# Minibinder substitutions against a Bacillaceae thioesterase domain-containing protein

The binder covers a patch of β-strands and neighboring loops on its target, a thioesterase domain-containing protein from Bacillaceae. The strands present valine, leucine and phenylalanine side chains alongside a glutamate and an arginine. One loop carries a glycine, an arginine and a glutamine, and another adds a leucine and a proline near the end of the chain.

Target sequence: MDIIEEFNHFIDESSEQEKEAMKLLLNSLKAKRENTNLTYIASLLQFKTTLLDENLLEMEMPNSPLLDNSLGIVHGGLTATLLDTALGTLASHVPGNKKGAVTVELKVDFLSPGIGEKFICRAEVVHNGRQLVRMEGKVRNEKGNLIASATGTFFKLPE

The starting design is a 65-residue minibinder that meets this surface with its first two helices and the loop between them.

Starting sequence: HNEVTEENIRTAARILDTTLQLAKKYGLTEEQADDTLEEFADIFGVAEELYQEALAILREVMAAQ

Backbone model:
């Protein structure tokens, strides 16, 4: 059975919830196509990034069925993914970094349940070194409730 | 001043191992590896004595490669 036929069979039997999830998946692939520099994870989680200055970045993730654990709360791993992506994106834009950065350490404290309509990570540079960038991040929901905080160390890729 | 504790000893070992892994994976020069270890030691508060021991080992391993 080819992929088109498989999709048609699935959709014909789909619940409204499954149809909404499928639409989210299709929109993520469209977003990836329009910006090939996005990762698939960033597209799937619908990250929206604002670089506020060279040392400060906000990254926003709307809540969706893709995020929920069995209790209707955002999976902690996906909150950590938002943190890692926000901090890593900022680390890749610090002055003197031309090749990007990779995560060496991410320490996440989960402070309250991931409940809300959207989640906003504020990422800050703590120290921009020759080889390493030290970062901090906090995730809040739309009401300002602190969901998680993190520190991270990122290694600047060599030229 | 950071003190030589069991935790600090374990931290020194961890940053040395991580630096060696990064050096191998990304082909770091000796200078880049030295800088990486120094910056780790600063970030994680490794005692000067332990940092100097780790640096000596790093340099020996890098020179052998």
């Amino acid at each position: 059975m080819d992929i088109i036929e498989e999709f048609n069979h699935f959709i014909d039997e789909s619940s409204e919830q499954e149809k909404e999830a499928m639409k989210l998946l299709l929109n993520s692939l469209k977003a990836k196509r329009e910006n090939t520099n996005l990762t698939y994870i960033a597209s799937l989680l619908q990250f929206k990034t604002t670089l506020l200055d060279e040392n400060l970045l906000e990254m926003e993730m709307p809540n969706s069925p893709l995020l929920d654990n069995s209790l209707g709360i955002v999976h902690g791993g996906l909150t950590a993914t938002l943190l890692d992506t926000a901090l890593g994106t900022l680390a890749s834009h610090v002055p003197g970094n031309k090749k990007g950065a990779v995560t060496v350490e991410l320490k996440v404290d989960f402070l309250s349940p991931g409940i809300g309509e959207k989640f906003i990570c504020r990422a800050e540079v703590v120290h921009n070194g020759r080889q390493l960038v030290r970062m901090e991040g906090k995730v809040r929901n739309e009401k300002g409730n602190l969901i998680a905080s993190a520190t991270g160390t990122f290694f600047k890729l060599p030229e | 001043h950071n003190e030589v504790t069991e935790e600090n000893i374990r931290t020194a070992a961890r940053i040395l191992d991580t630096t060696l892994q990064l050096a191998k994976k990304y082909g770091l020069t000796e200078e880049q590896a030295d800088d990486t270890l120094e910056e780790f030691a600063d970030i994680f508060g490794v005692a000067e004595e332990l940092y100097q021991e780790a640096l000596a080992i790093l340099r020996e391993v890098m020179a052998a490669q």

Every structure and every effect on binding described here comes from computation rather than from laboratory measurement. Each step makes a substitution in the best design so far and is compared with that design.

## 1. Y26I

Y26I, in helix 1 of the binder, is expected to reduce affinity sharply. Tyr26 lies against the target's Phe155, Leu157 and Pro158, and with isoleucine the binder can no longer be placed reliably. A shorter, β-branched side chain probably cannot span this nonpolar patch as the aromatic ring does. Tyr26 stays.

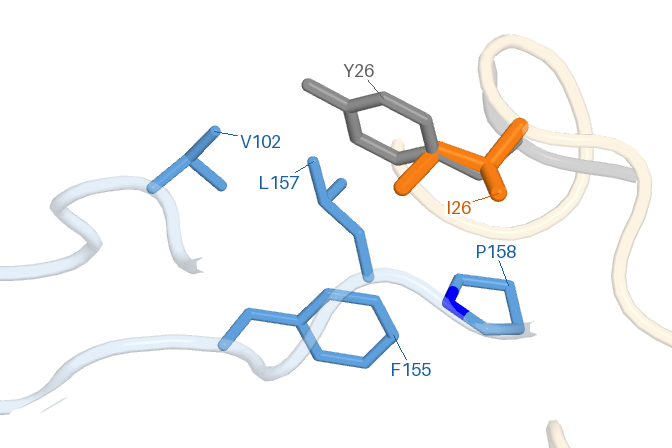
Y26I with the old side chain in gray, the new one in orange, and target residues Val102, Phe155, Leu157 and Pro158 in blue. These views use one predicted model apiece and draw its polar contacts as dashes; the text counts only contacts that most of the models share.

## 2. E38H

With E38H, in helix 2, predicted binding is about the same. Glu38 forms a salt bridge with the target's Arg130, whereas histidine makes no lasting contact, and the binder's Leu28 also loses touch with target Pro158. The bridge seems dispensable, perhaps because the binder's Asp35 also pairs with Arg130. The substitution is not kept.

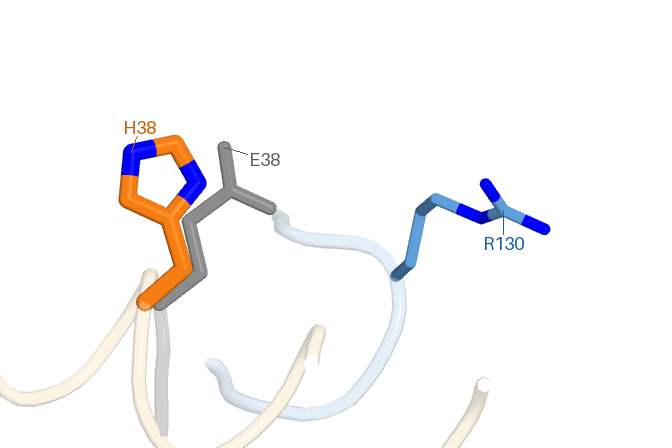
E38H beside the target's Arg130.

## 3. F40R

F40R, in helix 2, is predicted to impair binding severely. Phe40 rests on Val104 and Leu132 in the target's strands, and the arginine variant has no well-defined bound position. The likely cost is that a charged group, which favors water, replaces a ring that covers hydrophobic side chains. Phe40 is retained.

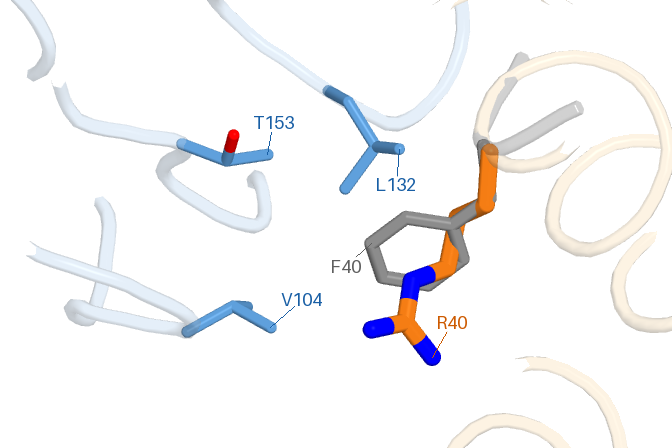
F40R with target residues Val104, Leu132 and Thr153.

## 4. Q32N

The Q32N variant is expected to be a much weaker binder. Gln32, in helix 2, sits against the target's Gln131, and after the change the arrangement of the complex is uncertain. Asparagine keeps the amide but is one methylene shorter, which suggests that reach matters here. The design keeps Gln32.

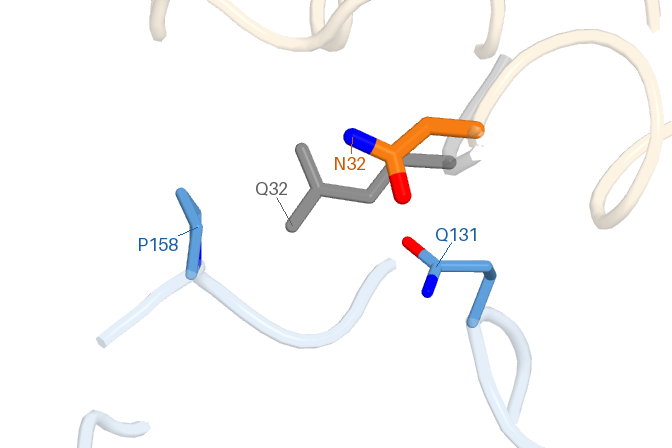
Q32N near Gln131 and Pro158 of the target.

## 5. E39Q

E39Q, in helix 2, is computed to be unfavorable. Glu39 fits against the target's Gly129, Arg130 and Leu132 and hydrogen-bonds to the backbone of Arg130, Gln131 and Leu132. Glutamine yields no dependable model of the complex. A carboxylate suits a cluster of backbone NH groups, so losing the charge and exchanging an acceptor oxygen for a donor plausibly spoils the fit. Glu39 stays.

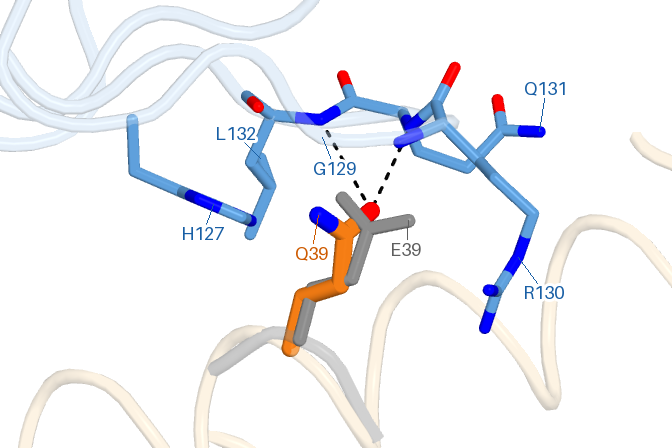
E39Q with the target's His127, Gly129, Arg130, Gln131 and Leu132.

## 6. D34E

D34E leaves predicted affinity essentially unchanged. Neither aspartate nor glutamate at this helix 2 position keeps up a contact with the target, so a longer side chain of the same charge presumably has little to act on. Asp34 remains.

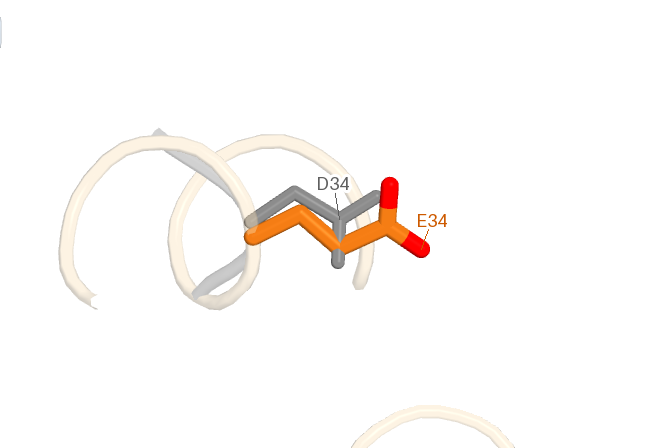
D34E, with no target residue close enough to be drawn.

## 7. E39R

Predicted binding is far weaker with E39R. The original glutamate hydrogen-bonds to the target backbone from Arg130 to Leu132, while the arginine variant cannot be positioned with confidence. Arginine is a donor where an acceptor appears to be needed, and it would bring positive charge toward the target's Arg130. It is discarded.

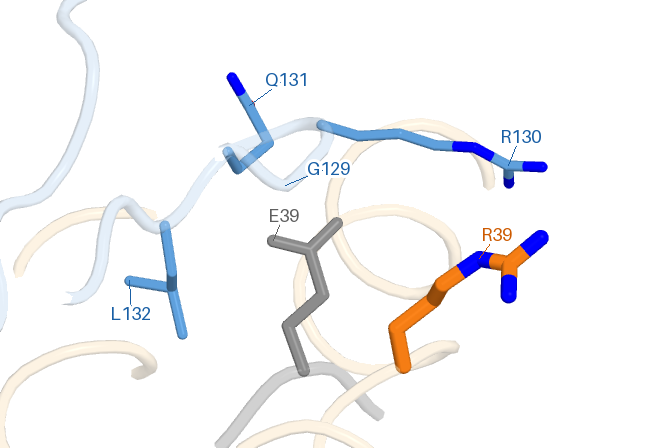
E39R alongside target residues Gly129, Arg130, Gln131 and Leu132.

## 8. E39T

E39T is expected to reduce affinity greatly. Glutamate's hold on the target backbone around Gln131 gives way to an unresolved binding mode. Threonine can form hydrogen bonds, but its hydroxyl is neutral and probably too close to the binder's helix to reach the same partners. Glu39 is kept.

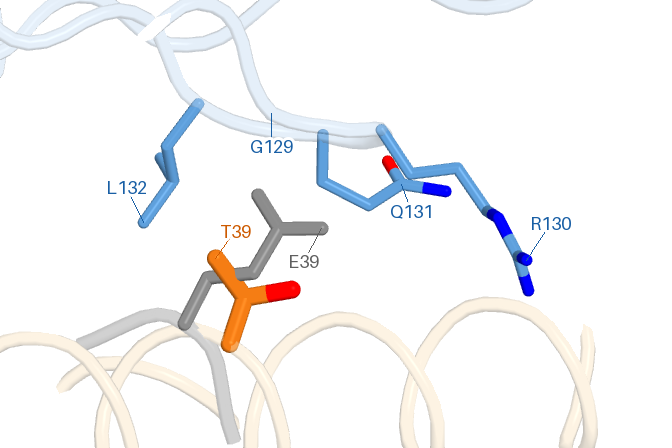
E39T and the target segment from Gly129 to Leu132.

## 9. T36I

T36I, in helix 2, is predicted to impair binding. Thr36 touches the target's Gln131, and the isoleucine variant has no trustworthy placement. Both residues are β-branched, so the cause may be the added bulk or the loss of a hydroxyl beside a polar target residue. Thr36 stays.

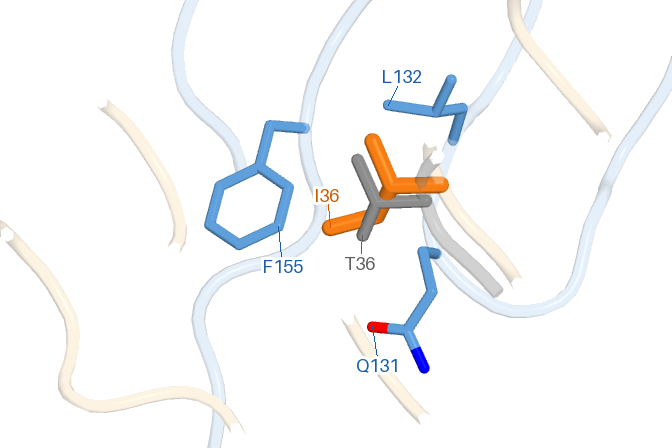
T36I with Gln131, Leu132 and Phe155 of the target.

## 10. E39P

E39P is computed to be highly unfavorable. Proline has nothing to replace the carboxylate that binds the target backbone at Arg130, Gln131 and Leu132, and no clear bound structure emerges. Lacking a backbone NH, it may also distort helix 2, which carries much of the interface. The substitution is dropped.

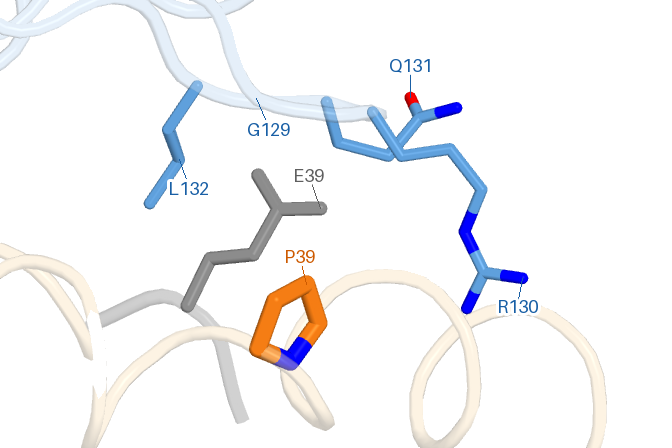
E39P next to the target's Gly129, Arg130, Gln131 and Leu132.

## 11. H1S

H1S makes no appreciable difference to predicted binding. The residue lies in the loop at the binder's N-terminus, where neither histidine nor serine engages the target consistently. His1 is left in place.

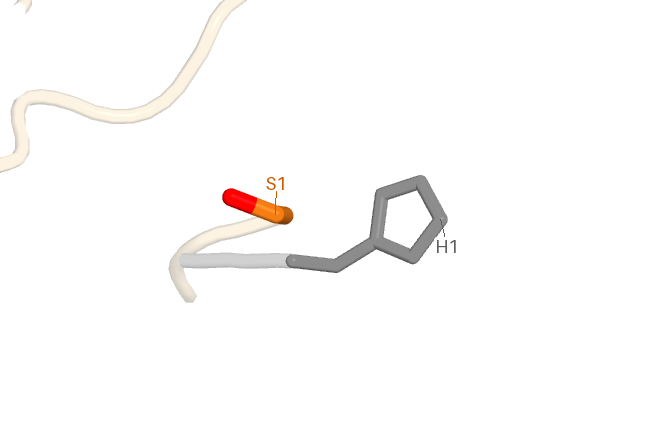
H1S, with no target residue near enough to appear.

## 12. L28E

With L28E, the design is expected to be a weaker binder. Leu28, in the loop between helices 1 and 2, leans on the target's Phe155 and Pro158. With glutamate the binder's position is in doubt. A carboxylate is probably a poor partner for these nonpolar rings, which offer little in return for the water it would shed. Leu28 stays.

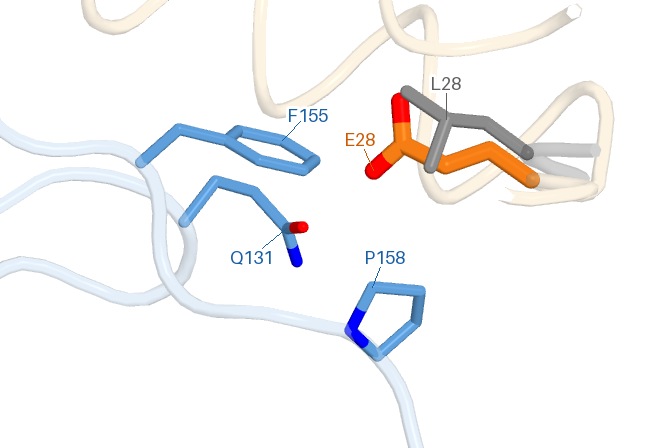
L28E with target residues Gln131, Phe155 and Pro158.

## 13. L28K

L28K is predicted to impair binding greatly. Where leucine meets the target's Phe155 and Pro158, lysine gives no settled interface to inspect. Since both charges fare poorly here, the loss of hydrophobic contact is a likelier explanation than the sign of the charge. Lysine is not adopted.

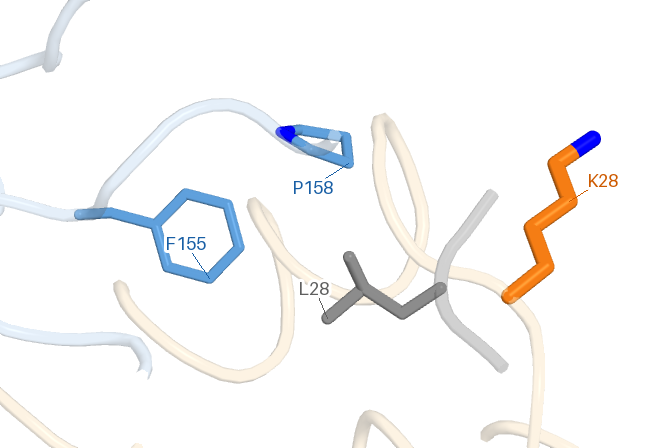
L28K beside Phe155 and Pro158 of the target.

## 14. E39L

For E39L, predicted binding is much weaker. Leucine might preserve some of glutamate's contact with the target's Leu132, but its side chain cannot hydrogen-bond to the backbone there, and the modelled complex is unreliable. Together with the other variants at this position, this points to a need for the carboxylate itself. Glu39 remains.

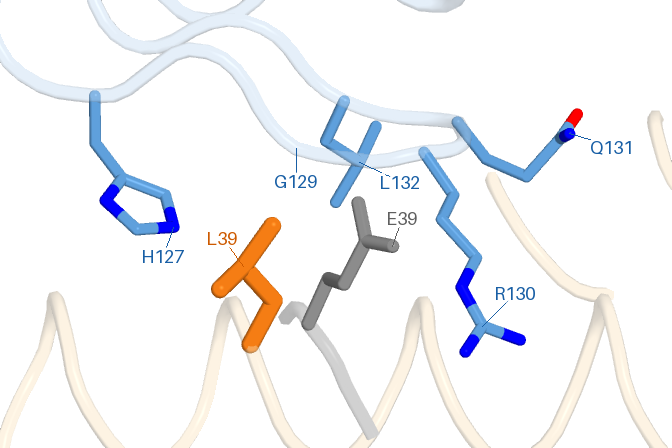
L39 from E39L among target residues His127, Gly129, Arg130, Gln131 and Leu132.

## 15. L28Y

L28Y is expected to reduce affinity substantially. Leucine fits against the target's Phe155 and Pro158, whereas the tyrosine variant finds no convincing placement. The larger, rigid ring and its hydroxyl may not suit the space. With glutamate and lysine also disfavored, the position seems to call for a nonpolar side chain of moderate size. Leu28 is retained.

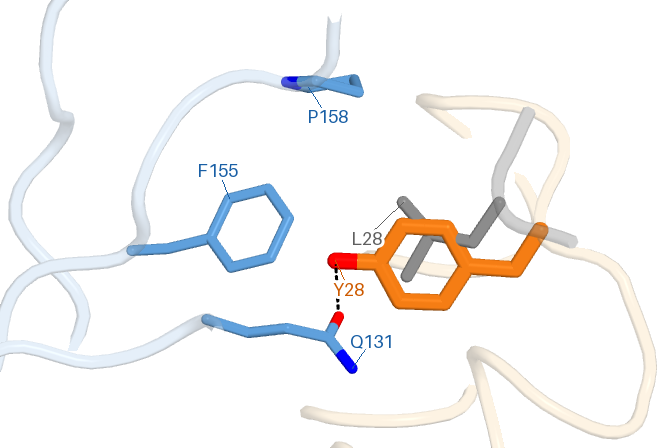
L28Y near the target's Gln131, Phe155 and Pro158.

## 16. F44K

F44K, in helix 2, is predicted to improve binding. Phe44 lies against the target's Glu105, and lysine turns that contact into a salt bridge. The gain probably comes from giving an acidic side chain a complementary partner in place of a nonpolar ring. The Lys44 variant becomes the best design so far.

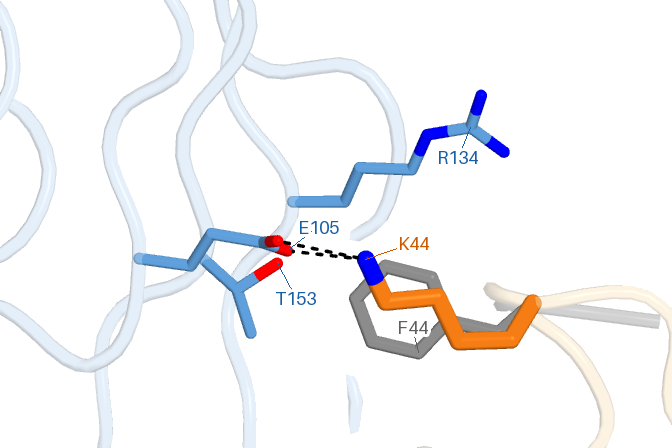
F44K with target residues Glu105, Arg134 and Thr153.

## 17. K44H

K44H is expected to enhance affinity greatly. In place of lysine's salt bridge, His44 both hydrogen-bonds to the target's Glu105 and rests against it. Contacts also shift elsewhere: the binder's Arg14 gains a salt bridge with Glu105, its Glu31 gains one with target Arg130, and its Thr36 now reaches target Leu132. The bridge from binder Glu38 to Arg130 is lost.

Histidine may combine the flat surface of phenylalanine with the polarity of lysine, while leaving room for Arg14 to supply the positive charge. How much of the gain is local and how much comes from the wider adjustment is unclear. His44 is carried forward.

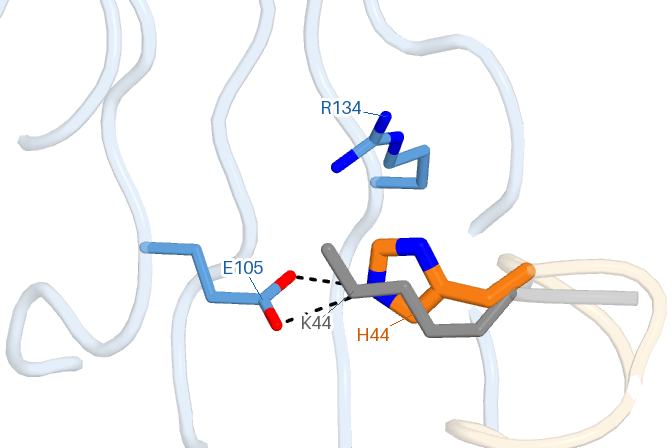
K44H beside the target's Glu105 and Arg134.

## 18. E31K

E31K, in helix 2, is computed to be roughly neutral. Glu31 forms a salt bridge with the target's Arg130, and lysine instead puts a like charge close to that arginine. These contacts do not explain the lack of a penalty, though water may screen the charges. Glu31 stays.

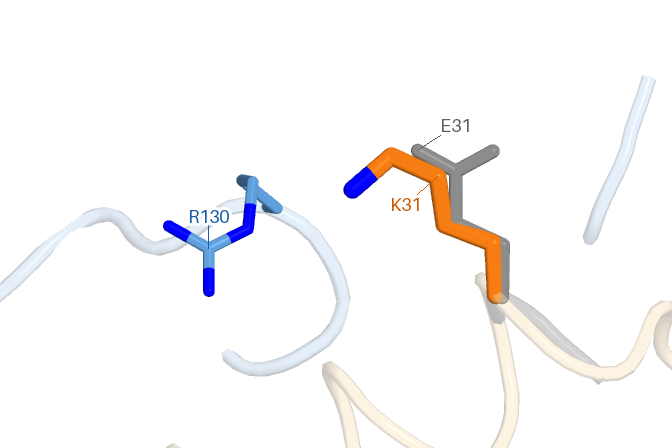
E31K with Arg130 of the target.

## The final design

The best design overall is the one from step 17. It differs from the start only by F44H, reached by way of lysine. Its predicted binding is far stronger than that of the starting design, and its interface is modelled with confidence.

Final sequence: HNEVTEENIRTAARILDTTLQLAKKYGLTEEQADDTLEEFADIHGVAEELYQEALAILREVMAAQ

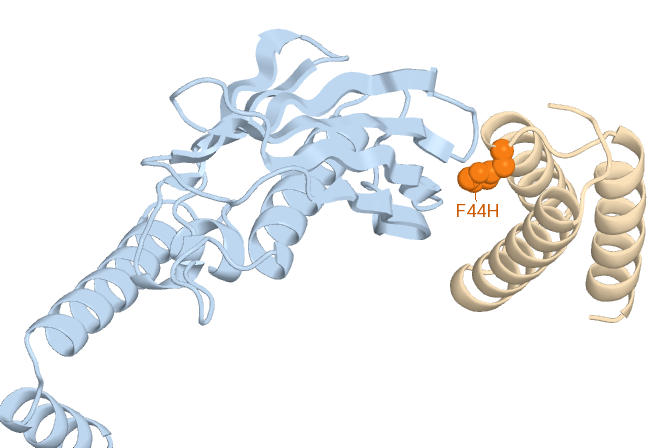
The whole final complex, with the target in pale blue, the binder in pale orange and the substituted side chain, His44, as orange spheres.

## What this target wants from a binder

The predictions favor a glutamate at binder position 39, where it hydrogen-bonds to the target backbone of Arg130, Gln131 and Leu132. Even the similarly shaped glutamine is computed to be unfavorable, and arginine, threonine, proline and leucine much more so.

They also favor well-fitted nonpolar cover for the target's Val104, Leu132, Phe155, Leu157 and Pro158. The binder supplies it with aromatic rings at Tyr26 and Phe40 and with Leu22 and Leu28, although Leu22 is untested. The changes to avoid are isoleucine at 26, a charge or a tyrosine at 28, and arginine at 40. Beside the target's Gln131, the binder's Gln32 is preferred to a shorter amide and its Thr36 to a bulkier hydrophobic residue.

Opposite the target's Glu105, the predictions favor a hydrogen-bond donor at binder position 44, with histidine well ahead of lysine and lysine ahead of phenylalanine. By contrast, the salt bridges from binder positions 31 and 38 to the target's Arg130 can each be given up with little predicted cost, and the substitutions tried at positions 1 and 34, away from the target, have little effect. The favored binder keeps the glutamate anchor and the hydrophobic fit intact and offers Glu105 a compact polar partner.